The target is Prp, a ribosomal processing cysteine protease from Eubacteriaceae.

Its sequence, which may cover just one domain, is: MITCNFQREDGMIKSLVVNGHSGYDDIGKDIVCAAVSTLTISAINGLLEYVKLEFYYKVNEDGFLEFRIPEIYDDKQFTKAKAILETLYLGLKSIEKEYESYVKVVG

The site spans helices, strands and a loop, and the binder is a nanobody that starts as: QVQLVESGGGLVQPRGSLRLSCAASGFTSSILLESWYRQAPGKEREMVSTILVGTGHTNYSDSVKGRFTISRDNAKNTVYLHMNSLKPEDTAVYYCNAMTISGGPWGQGTQVTVSS

Predicted structure:
Amino acid sequence: MITCNFQREDGMIKSLVVNGHSGYDDIGKDIVCAAVSTLTISAINGLLEYVKLEFYYKVNEDGFLEFRIPEIYDDKQFTKAKAILETLYLGLKSIEKEYESYVKVVG
Amino acid sequence: QVQLVESGGGLVQPRGSLRLSCAASGFTSSILLESWYRQAPGKEREMVSTILVGTGHTNYSDSVKGRFTISRDNAKNTVYLHMNSLKPEDTAVYYCNAMTISGGPWGQGTQVTVSS
């Protein structure tokens, strides 16, 4: 099972940690792993290139992305980051709904 | 499938420099990002640096920031780690990793030893 752990402060998503393995199919054929990874990298790209936000991210031991965003003081930057992060959350919730035995979203 | 081969490790004196290479082959167009990790004996594998293939954005751990530089030669499908101001604490096996659309392969590693 893949677990997507969101941390929030005052309703704002501050971090995501993804752990585990889907067990849906073999490495290289696992459409559940591919969906989670693609949504996560798309959000990171949007935060980096569209919002111009600097933040910590890495590929963890399970081969998934983790990230933590800093305090955002600019109102426009905050609004853009919030939209991207909530879209990521909703995307992962949709995957959880279709693949309940393989993905869990927390937070 | 993507395969990764690291090279360029060796023995170096403190404050010396070294360049690691990670050559990618196979379905390299599926690579979304590449990273360098390291593992010293008895320690957990830790992230050193990451580069996003599409944008060229780079990220570094605090322990190497300002001393190490990650870069990518897109024509050669090769990622480099330029290591400067090396310290004995940088002694480790260095691993290359790629995140692809279908999973993330690892290289077999290259040893870097900084003499004390």
């Amino acid at each position: 099972m893949i677990t997507c752990n969101f941390q929030r402060e005052d309703g704002m998503i501050k971090s995501l940690v993804v752990n585990g393995h889907s067990g849906y199919d073999d490495i290289g054929k696992d459409i559940v792993c591919a969906a989670v990874s693609t949504l996560t990298i798309s959000a990171i790209n949007g935060l980096l290139e569209y919002v111009k936000l600097e933040f910590y991210y890495k590929v963890n031991e399970d081969g998934f992305l983790e990230f933590r965003i800093p305090e955002i003081y600019d109102d426009k930057q905050f609004t853009k980051a919030k939209a991207i992060l909530e879209t990521l959350y909703l995307g992962l919730k949709s995957i959880e709904k279709e693949y309940e035995s393989y993905v869990k979203v927390v937070g | 499938q993507v395969q990764l081969v690291e090279s360029g490790g060796g023995l170096v004196q403190p404050r010396g420099s070294l360049r690691l290479s990670c050559a990618a082959s196979g379905f390299t167009s599926s690579i979304l990002l590449e990273s360098w990790y390291r593992q010293a004996p008895g320690k957990e594998r830790e992230m050193v640096s990451t580069i996003l293939v599409g944008t060229g954005h780079t990220n570094y751990s605090d322990s190497v920031k300002g001393r190490f530089t990650i870069s990518r030669d897109n024509a050669k499908n090769t990622v480099y780690l330029h290591m400067n101001s090396l310290k004995p604490e940088d002694t480790a096996v260095y691993y290359c990793n790629a995140m692809t659309i279908s999973g993330g392969p690892w290289g077999q590693g290259t040893q870097v030893t900084v003499s004390s």

Target residues Ile27 to Asp30 form the loop. The helices contribute Cys33, Ala34, Ser37, Thr38, Ile41, Asn45 and Leu48, among others, and the strands include Tyr57, Val59 and Leu65. Numbering is sequential along each chain and follows no antibody scheme.

All structures and binding effects here are computed predictions, not measurements. Replacements are always in the binder, and each variant is made from the best design so far, called the parent sequence.

What does Ser102Tyr in CDR3 do for a starting design that has no reliable pose, and so no assignable contacts? Predicted binding is improved, and the variant becomes the parent sequence. Tyr102 lies against target Gly28, Lys29, Asp30 and Ala34, so its broad ring probably gives CDR3 a foothold it lacked.

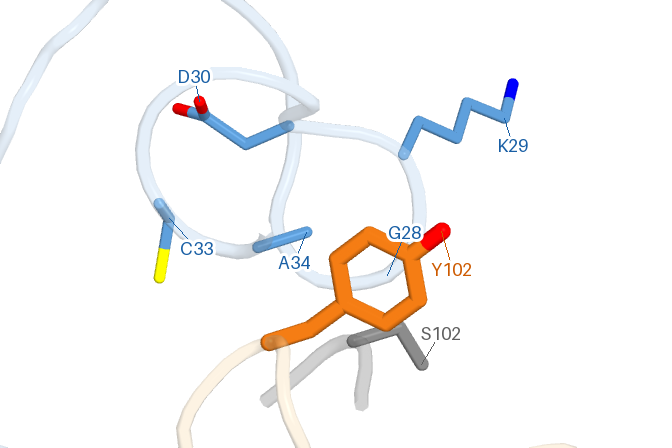
Ser102Tyr near target Gly28, Lys29, Asp30 and Ala34, with the old side chain gray, the new one orange and target residues blue. In every panel, a dashed line is a polar contact in that particular model; the text goes by what most predictions agree on, which may be fewer bonds.

Leu32 in CDR1 rests on target Ile41, so what follows from Leu32Gly? Predicted binding is weaker, and leucine stays. Glycine only grazes Ile41, and the pose shifts, costing binder Tyr37 its hydrogen bond to the target Val59 backbone. New contacts elsewhere apparently fail to compensate in this setting.

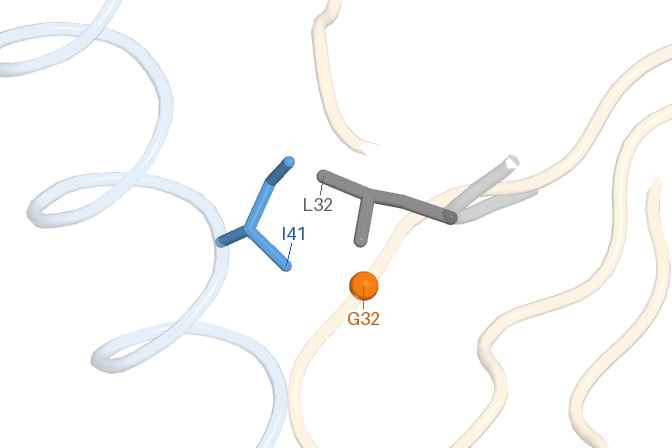
Leu32Gly beside target Ile41.

Thr50 in CDR2 meets target Tyr57, while Tyr102 covers the target loop. How does Thr50Val + Tyr102Thr fare? The pair is predicted to be damaging. Val50 contacts target Val59, Thr102 hardly reaches the loop, and the backbone of binder Ile101 loses its hydrogen bond to target Ser37. A looser CDR3 may be responsible, though the two replacements cannot be separated.

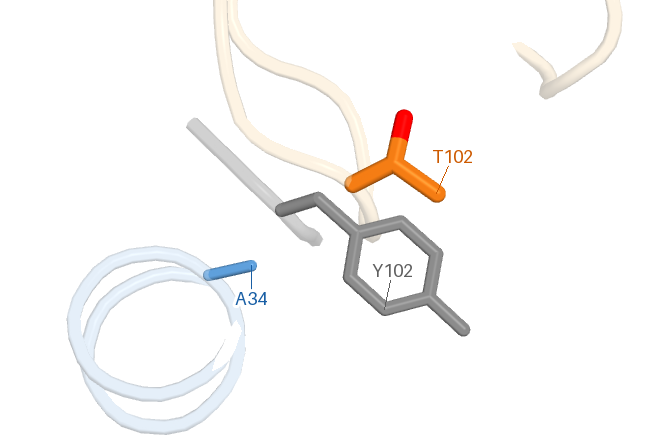
Tyr102Thr near target Ala34, with the old binder overlaid on the new pose.

What about Ile101Val + Tyr102Ser, which alters both the loop-covering tyrosine and an isoleucine that touches target Ala34 and bonds through its backbone to Ser37? Predicted binding is reduced, and the variant is dropped. Both smaller residues make only faint contact, and that hydrogen bond disappears. This parent sequence seems to rely on these positions to hold CDR3 down.

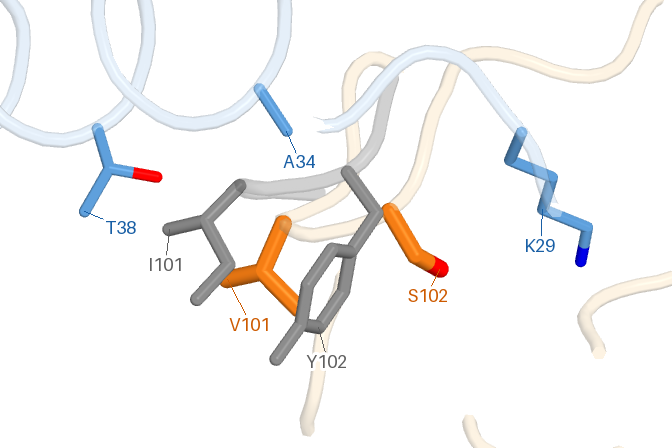
Ile101Val + Tyr102Ser near target Lys29, Ala34 and Thr38, with the old binder overlaid on the new pose.

Leu52 in CDR2 skims target Ile41, Asn45, Leu48 and Tyr57, and Ile101 sits on target Ala34. What is the effect of Leu52Trp + Ile101Leu? Predicted binding is essentially unchanged, so the parent sequence stands. Trp52 presses on all four of its predecessor's neighbors plus target Ile44 and hydrogen-bonds to Tyr57, while Leu101 trades target Ala34 for Thr38. The contacts do not explain why the extra packing brings no gain.

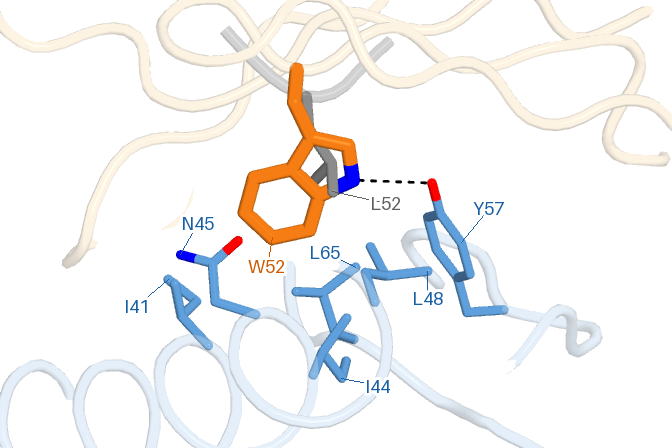
Leu52Trp among target Ile41, Ile44, Asn45, Leu48 and Tyr57.

How does Leu32Gly + Gly54Val + Gly104His perform, given that Leu32 leans on target Ile41 and neither glycine has a steady partner? It is predicted to be advantageous, and all three replacements are carried forward. In a shifted pose, His104 makes a backbone-to-backbone hydrogen bond with target Gly28, lies against Cys33 and hydrogen-bonds to Ser37. Gly32 and Val54 make little contact, but binder Thr50, Thr55 and Met99 settle onto target Val59, Asn45 and Ile41, respectively. Since Leu32Gly alone was unfavorable, the histidine is a plausible source of the gain, although this variant does not isolate it.

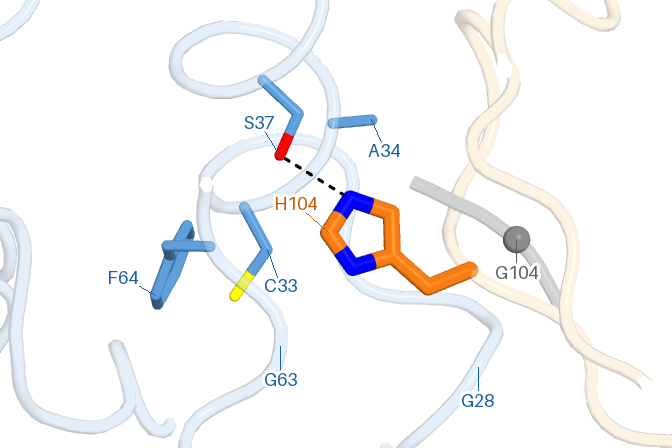
Gly104His near target Gly28, Cys33 and Ser37, with the old binder overlaid on the new pose.

Leu52 now rests on target Tyr57, Thr58 brushes the same ring, and Thr100 grazes target Ala34 and Thr38. What comes of Leu52Ile + Thr58Ser + Thr100Ser? Predicted binding is weaker. Ile52 keeps the Tyr57 contact and the serines remain peripheral, but the pose moves, and binder Thr50, Thr55 and His104 lose packing as CDR1 gains some. Even conservative replacements can apparently unseat distant contacts.

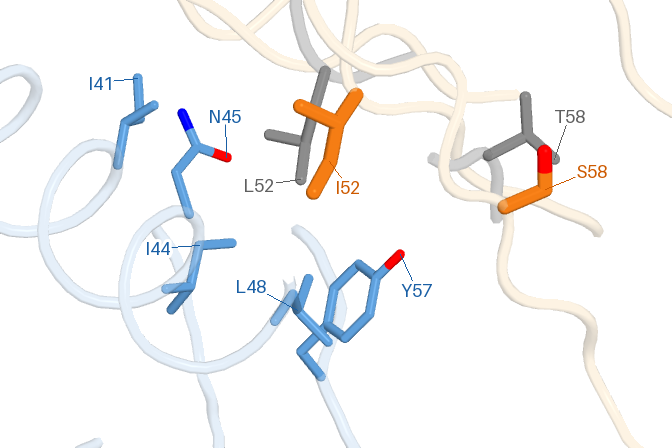
Leu52Ile + Thr58Ser near target Ile41, Leu48 and Tyr57.

In CDR2, Leu52 contacts target Tyr57, Thr55 contacts target Asn45, and His57 lies against target Leu48 and Tyr57, hydrogen-bonding to the latter. What happens with Leu52Gln + Thr55Phe + His57Ile? Predicted binding is greatly reduced, and no reliable pose remains. Isoleucine cannot supply histidine's side-chain hydrogen bond, and glutamine makes a hydrophobic contact polar, so either could contribute, as could the bulk of phenylalanine.

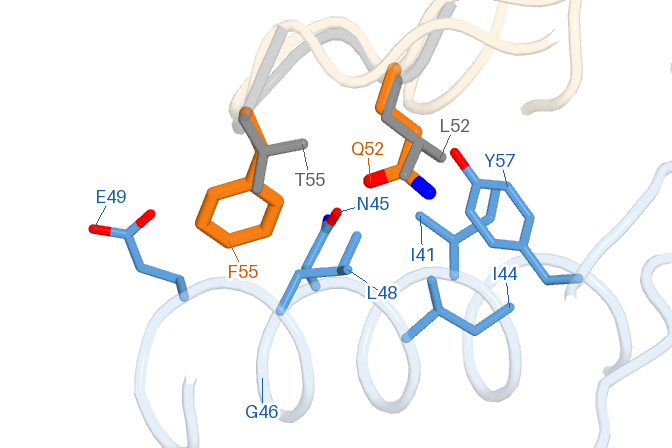
Leu52Gln + Thr55Phe near target Asn45, Leu48 and Tyr57, with the variant overlaid on the earlier pose.

Tyr102 now only skims the target loop, while His104 engages target Gly28, Cys33 and Ser37. Where does Tyr102Ser + His104Tyr lead? It is predicted to be severely damaging. Ser102 stays in light contact. Tyr104 touches target Cys33, Gly63 and Phe64 and still hydrogen-bonds to Ser37, but the backbone bond to Gly28 is gone, which may matter more than the added packing.

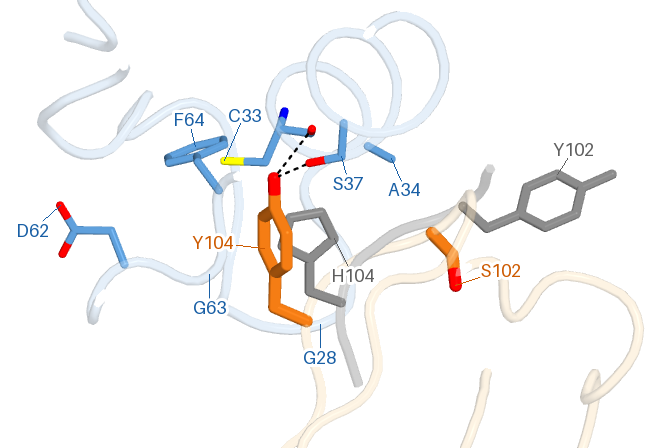
Tyr102Ser + His104Tyr near target Gly28, Cys33, Ser37 and Phe64.

What does Ile101Val + Tyr102Ser do in the present parent sequence, where Ile101 grazes target Ala34 and Thr38 and Tyr102 brushes the loop? Predicted binding is stronger, and both replacements are kept. Val101 and Ser102 make the same light contacts, which leaves the gain unexplained. The same pair was unfavorable earlier, so perhaps His104 has taken over the anchoring of CDR3 and made the larger side chains dispensable.

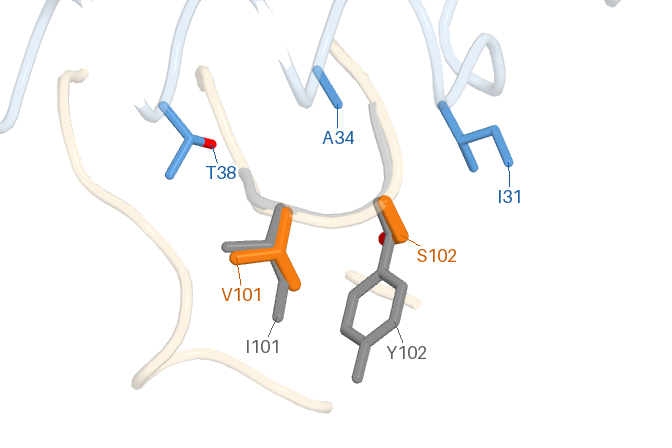
Ile101Val + Tyr102Ser near target Ile31, Ala34 and Thr38.

Gly32 just reaches target Ile41, Leu33 nestles among target Ile41, Val59 and Leu65, and His104 bonds to target Gly28 and Ser37. How does Gly32Arg + Leu33Phe + His104Phe compare? Predicted binding is much weaker. Arg32 and Phe33 keep their predecessors' contacts, but Phe104 loses both hydrogen bonds and the packing against target Cys33, and binder Met99 leaves target Val59. A ring without polar atoms at 104 is the likeliest cause, though not the only candidate.

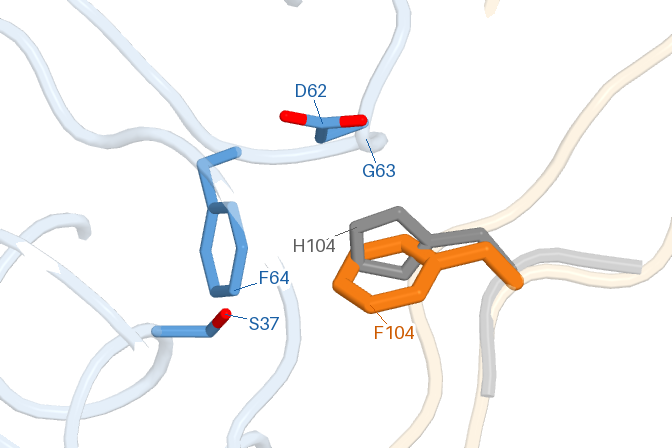
His104Phe near target Ser37, Gly63 and Phe64, with the old binder overlaid on the new pose.

Asn59 in CDR2 lies against target Tyr57 and hydrogen-bonds to its backbone, while Val101 and Gly103 lightly touch the target around Ala34. What results from Asn59Asp + Val101Phe + Gly103Ala? The combination is predicted to be damaging. Phe101 gains packing with target Thr38 and Ala103 stays marginal, but Asp59 loses the hydrogen bond. Aspartate lacks asparagine's amide donor, which could account for the decline.

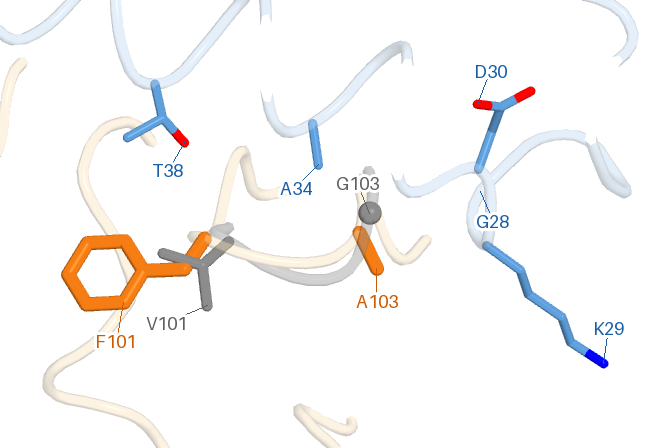
Val101Phe + Gly103Ala near target Gly28, Lys29, Ala34 and Thr38.

With Leu33 on target Ile41, Val59 and Leu65, Thr55 on target Asn45, and Ser102 skimming the loop, what does Leu33His + Thr55His + Ser102Asp bring? Predicted binding is sharply reduced. His55 adds target Leu48 and Glu49, and Asp102 remains peripheral, but His33 loses Ile41, and binder Asn59, Met99 and His104 each give up packing. A polar ring probably suits the hydrophobic patch poorly, though the other replacements may share the blame.

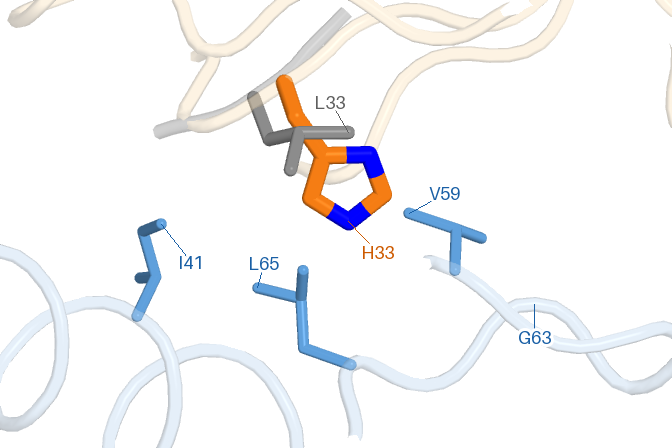
Leu33His among target Ile41, Val59 and Leu65.

What does His104Tyr do alone, replacing the residue that links target Gly28, Cys33 and Ser37? It is predicted to be highly damaging. Tyr104 retains only the Cys33 contact, with neither hydrogen bond. This single replacement shows that the position matters, and suggests that the compact imidazole fits a bonding geometry that larger rings cannot match.

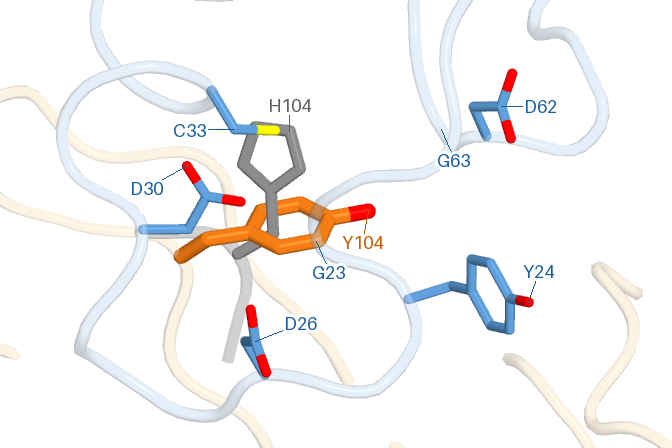
His104Tyr near target Asp30, Cys33 and Gly63.

Thr55 meets target Asn45, Val101 grazes target Ala34 and Thr38, and Gly103 brushes the loop. How does Thr55Val + Val101Thr + Gly103Trp turn out? Predicted binding is far weaker. Val55 adds target Glu49, Thr101 changes little, and Trp103 leans on target Gly28, so the contacts offer no clear explanation. One possibility is that glycine's flexibility helps position the neighboring His104.

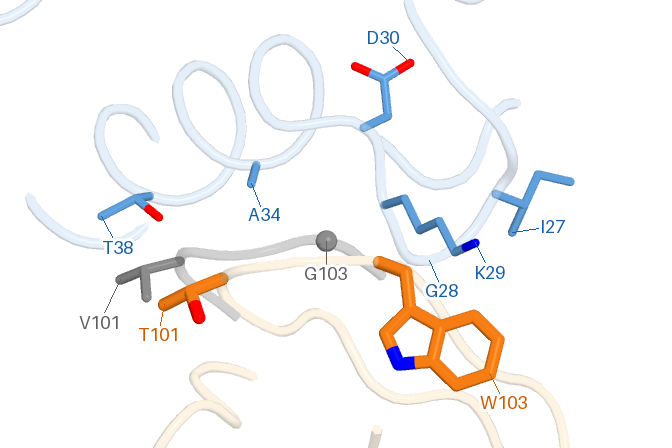
Val101Thr + Gly103Trp near target Gly28, Ala34 and Thr38.

Leu52 sits against target Tyr57, so what is the consequence of Leu52Tyr? Predicted binding is greatly reduced, and the binder can no longer be placed with confidence. Size alone is an incomplete explanation, because tryptophan was tolerated here alongside Ile101Leu in an earlier parent sequence. The pose has since shifted and may now accommodate a rigid, hydroxyl-tipped ring poorly.

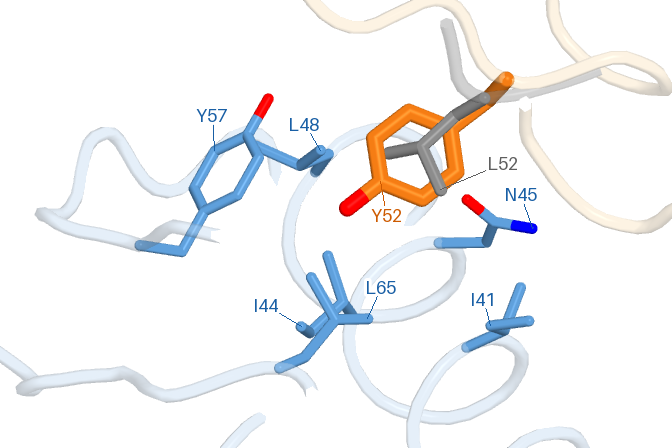
Leu52Tyr among target Ile41, Ile44, Asn45, Leu48 and Tyr57.

The best design overall carries Leu32Gly + Gly54Val + Ile101Val + Gly104His, with position 102 back at serine. Its predicted binding is far stronger than that of the start, and its interface is modelled with moderate confidence.

Its sequence is: QVQLVESGGGLVQPRGSLRLSCAASGFTSSIGLESWYRQAPGKEREMVSTILVVTGHTNYSDSVKGRFTISRDNAKNTVYLHMNSLKPEDTAVYYCNAMTVSGHPWGQGTQVTVSS

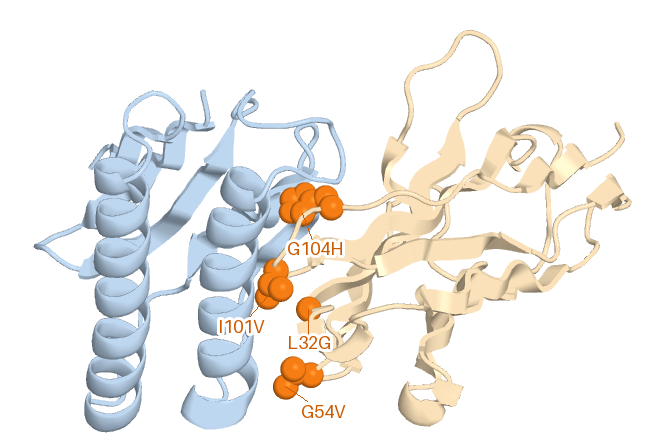
The final complex, with the target pale blue, the binder pale orange and side chains that differ from the start as orange spheres.

The predictions favor a binder that holds three parts of this target. At target Gly28, Cys33 and Ser37, they favor histidine at binder position 104, combining packing with hydrogen bonds. On the hydrophobic patch of target Ile41, Val59 and Leu65, they favor nonpolar side chains such as binder Leu33 and Met99, supported by Thr50. Around target Tyr57, they favor aliphatic Leu52 and the hydrogen-bonding His57 and Asn59 of the binder, with Thr55 against target Asn45. The evidence is most direct for positions 52 and 104, since the others were changed only in combination or, for Met99, not at all.

Once His104 is present, the predictions favor small residues at binder positions 101 to 103. They argue against tyrosine or phenylalanine at 104 and tyrosine at 52, and more tentatively against a polar residue at 33, a bulky one at 103, or losing the hydrogen bonds at 57 and 59. Extra contact alone does not reliably improve predicted binding, and a replacement that fails in one pose can be worth trying again in another.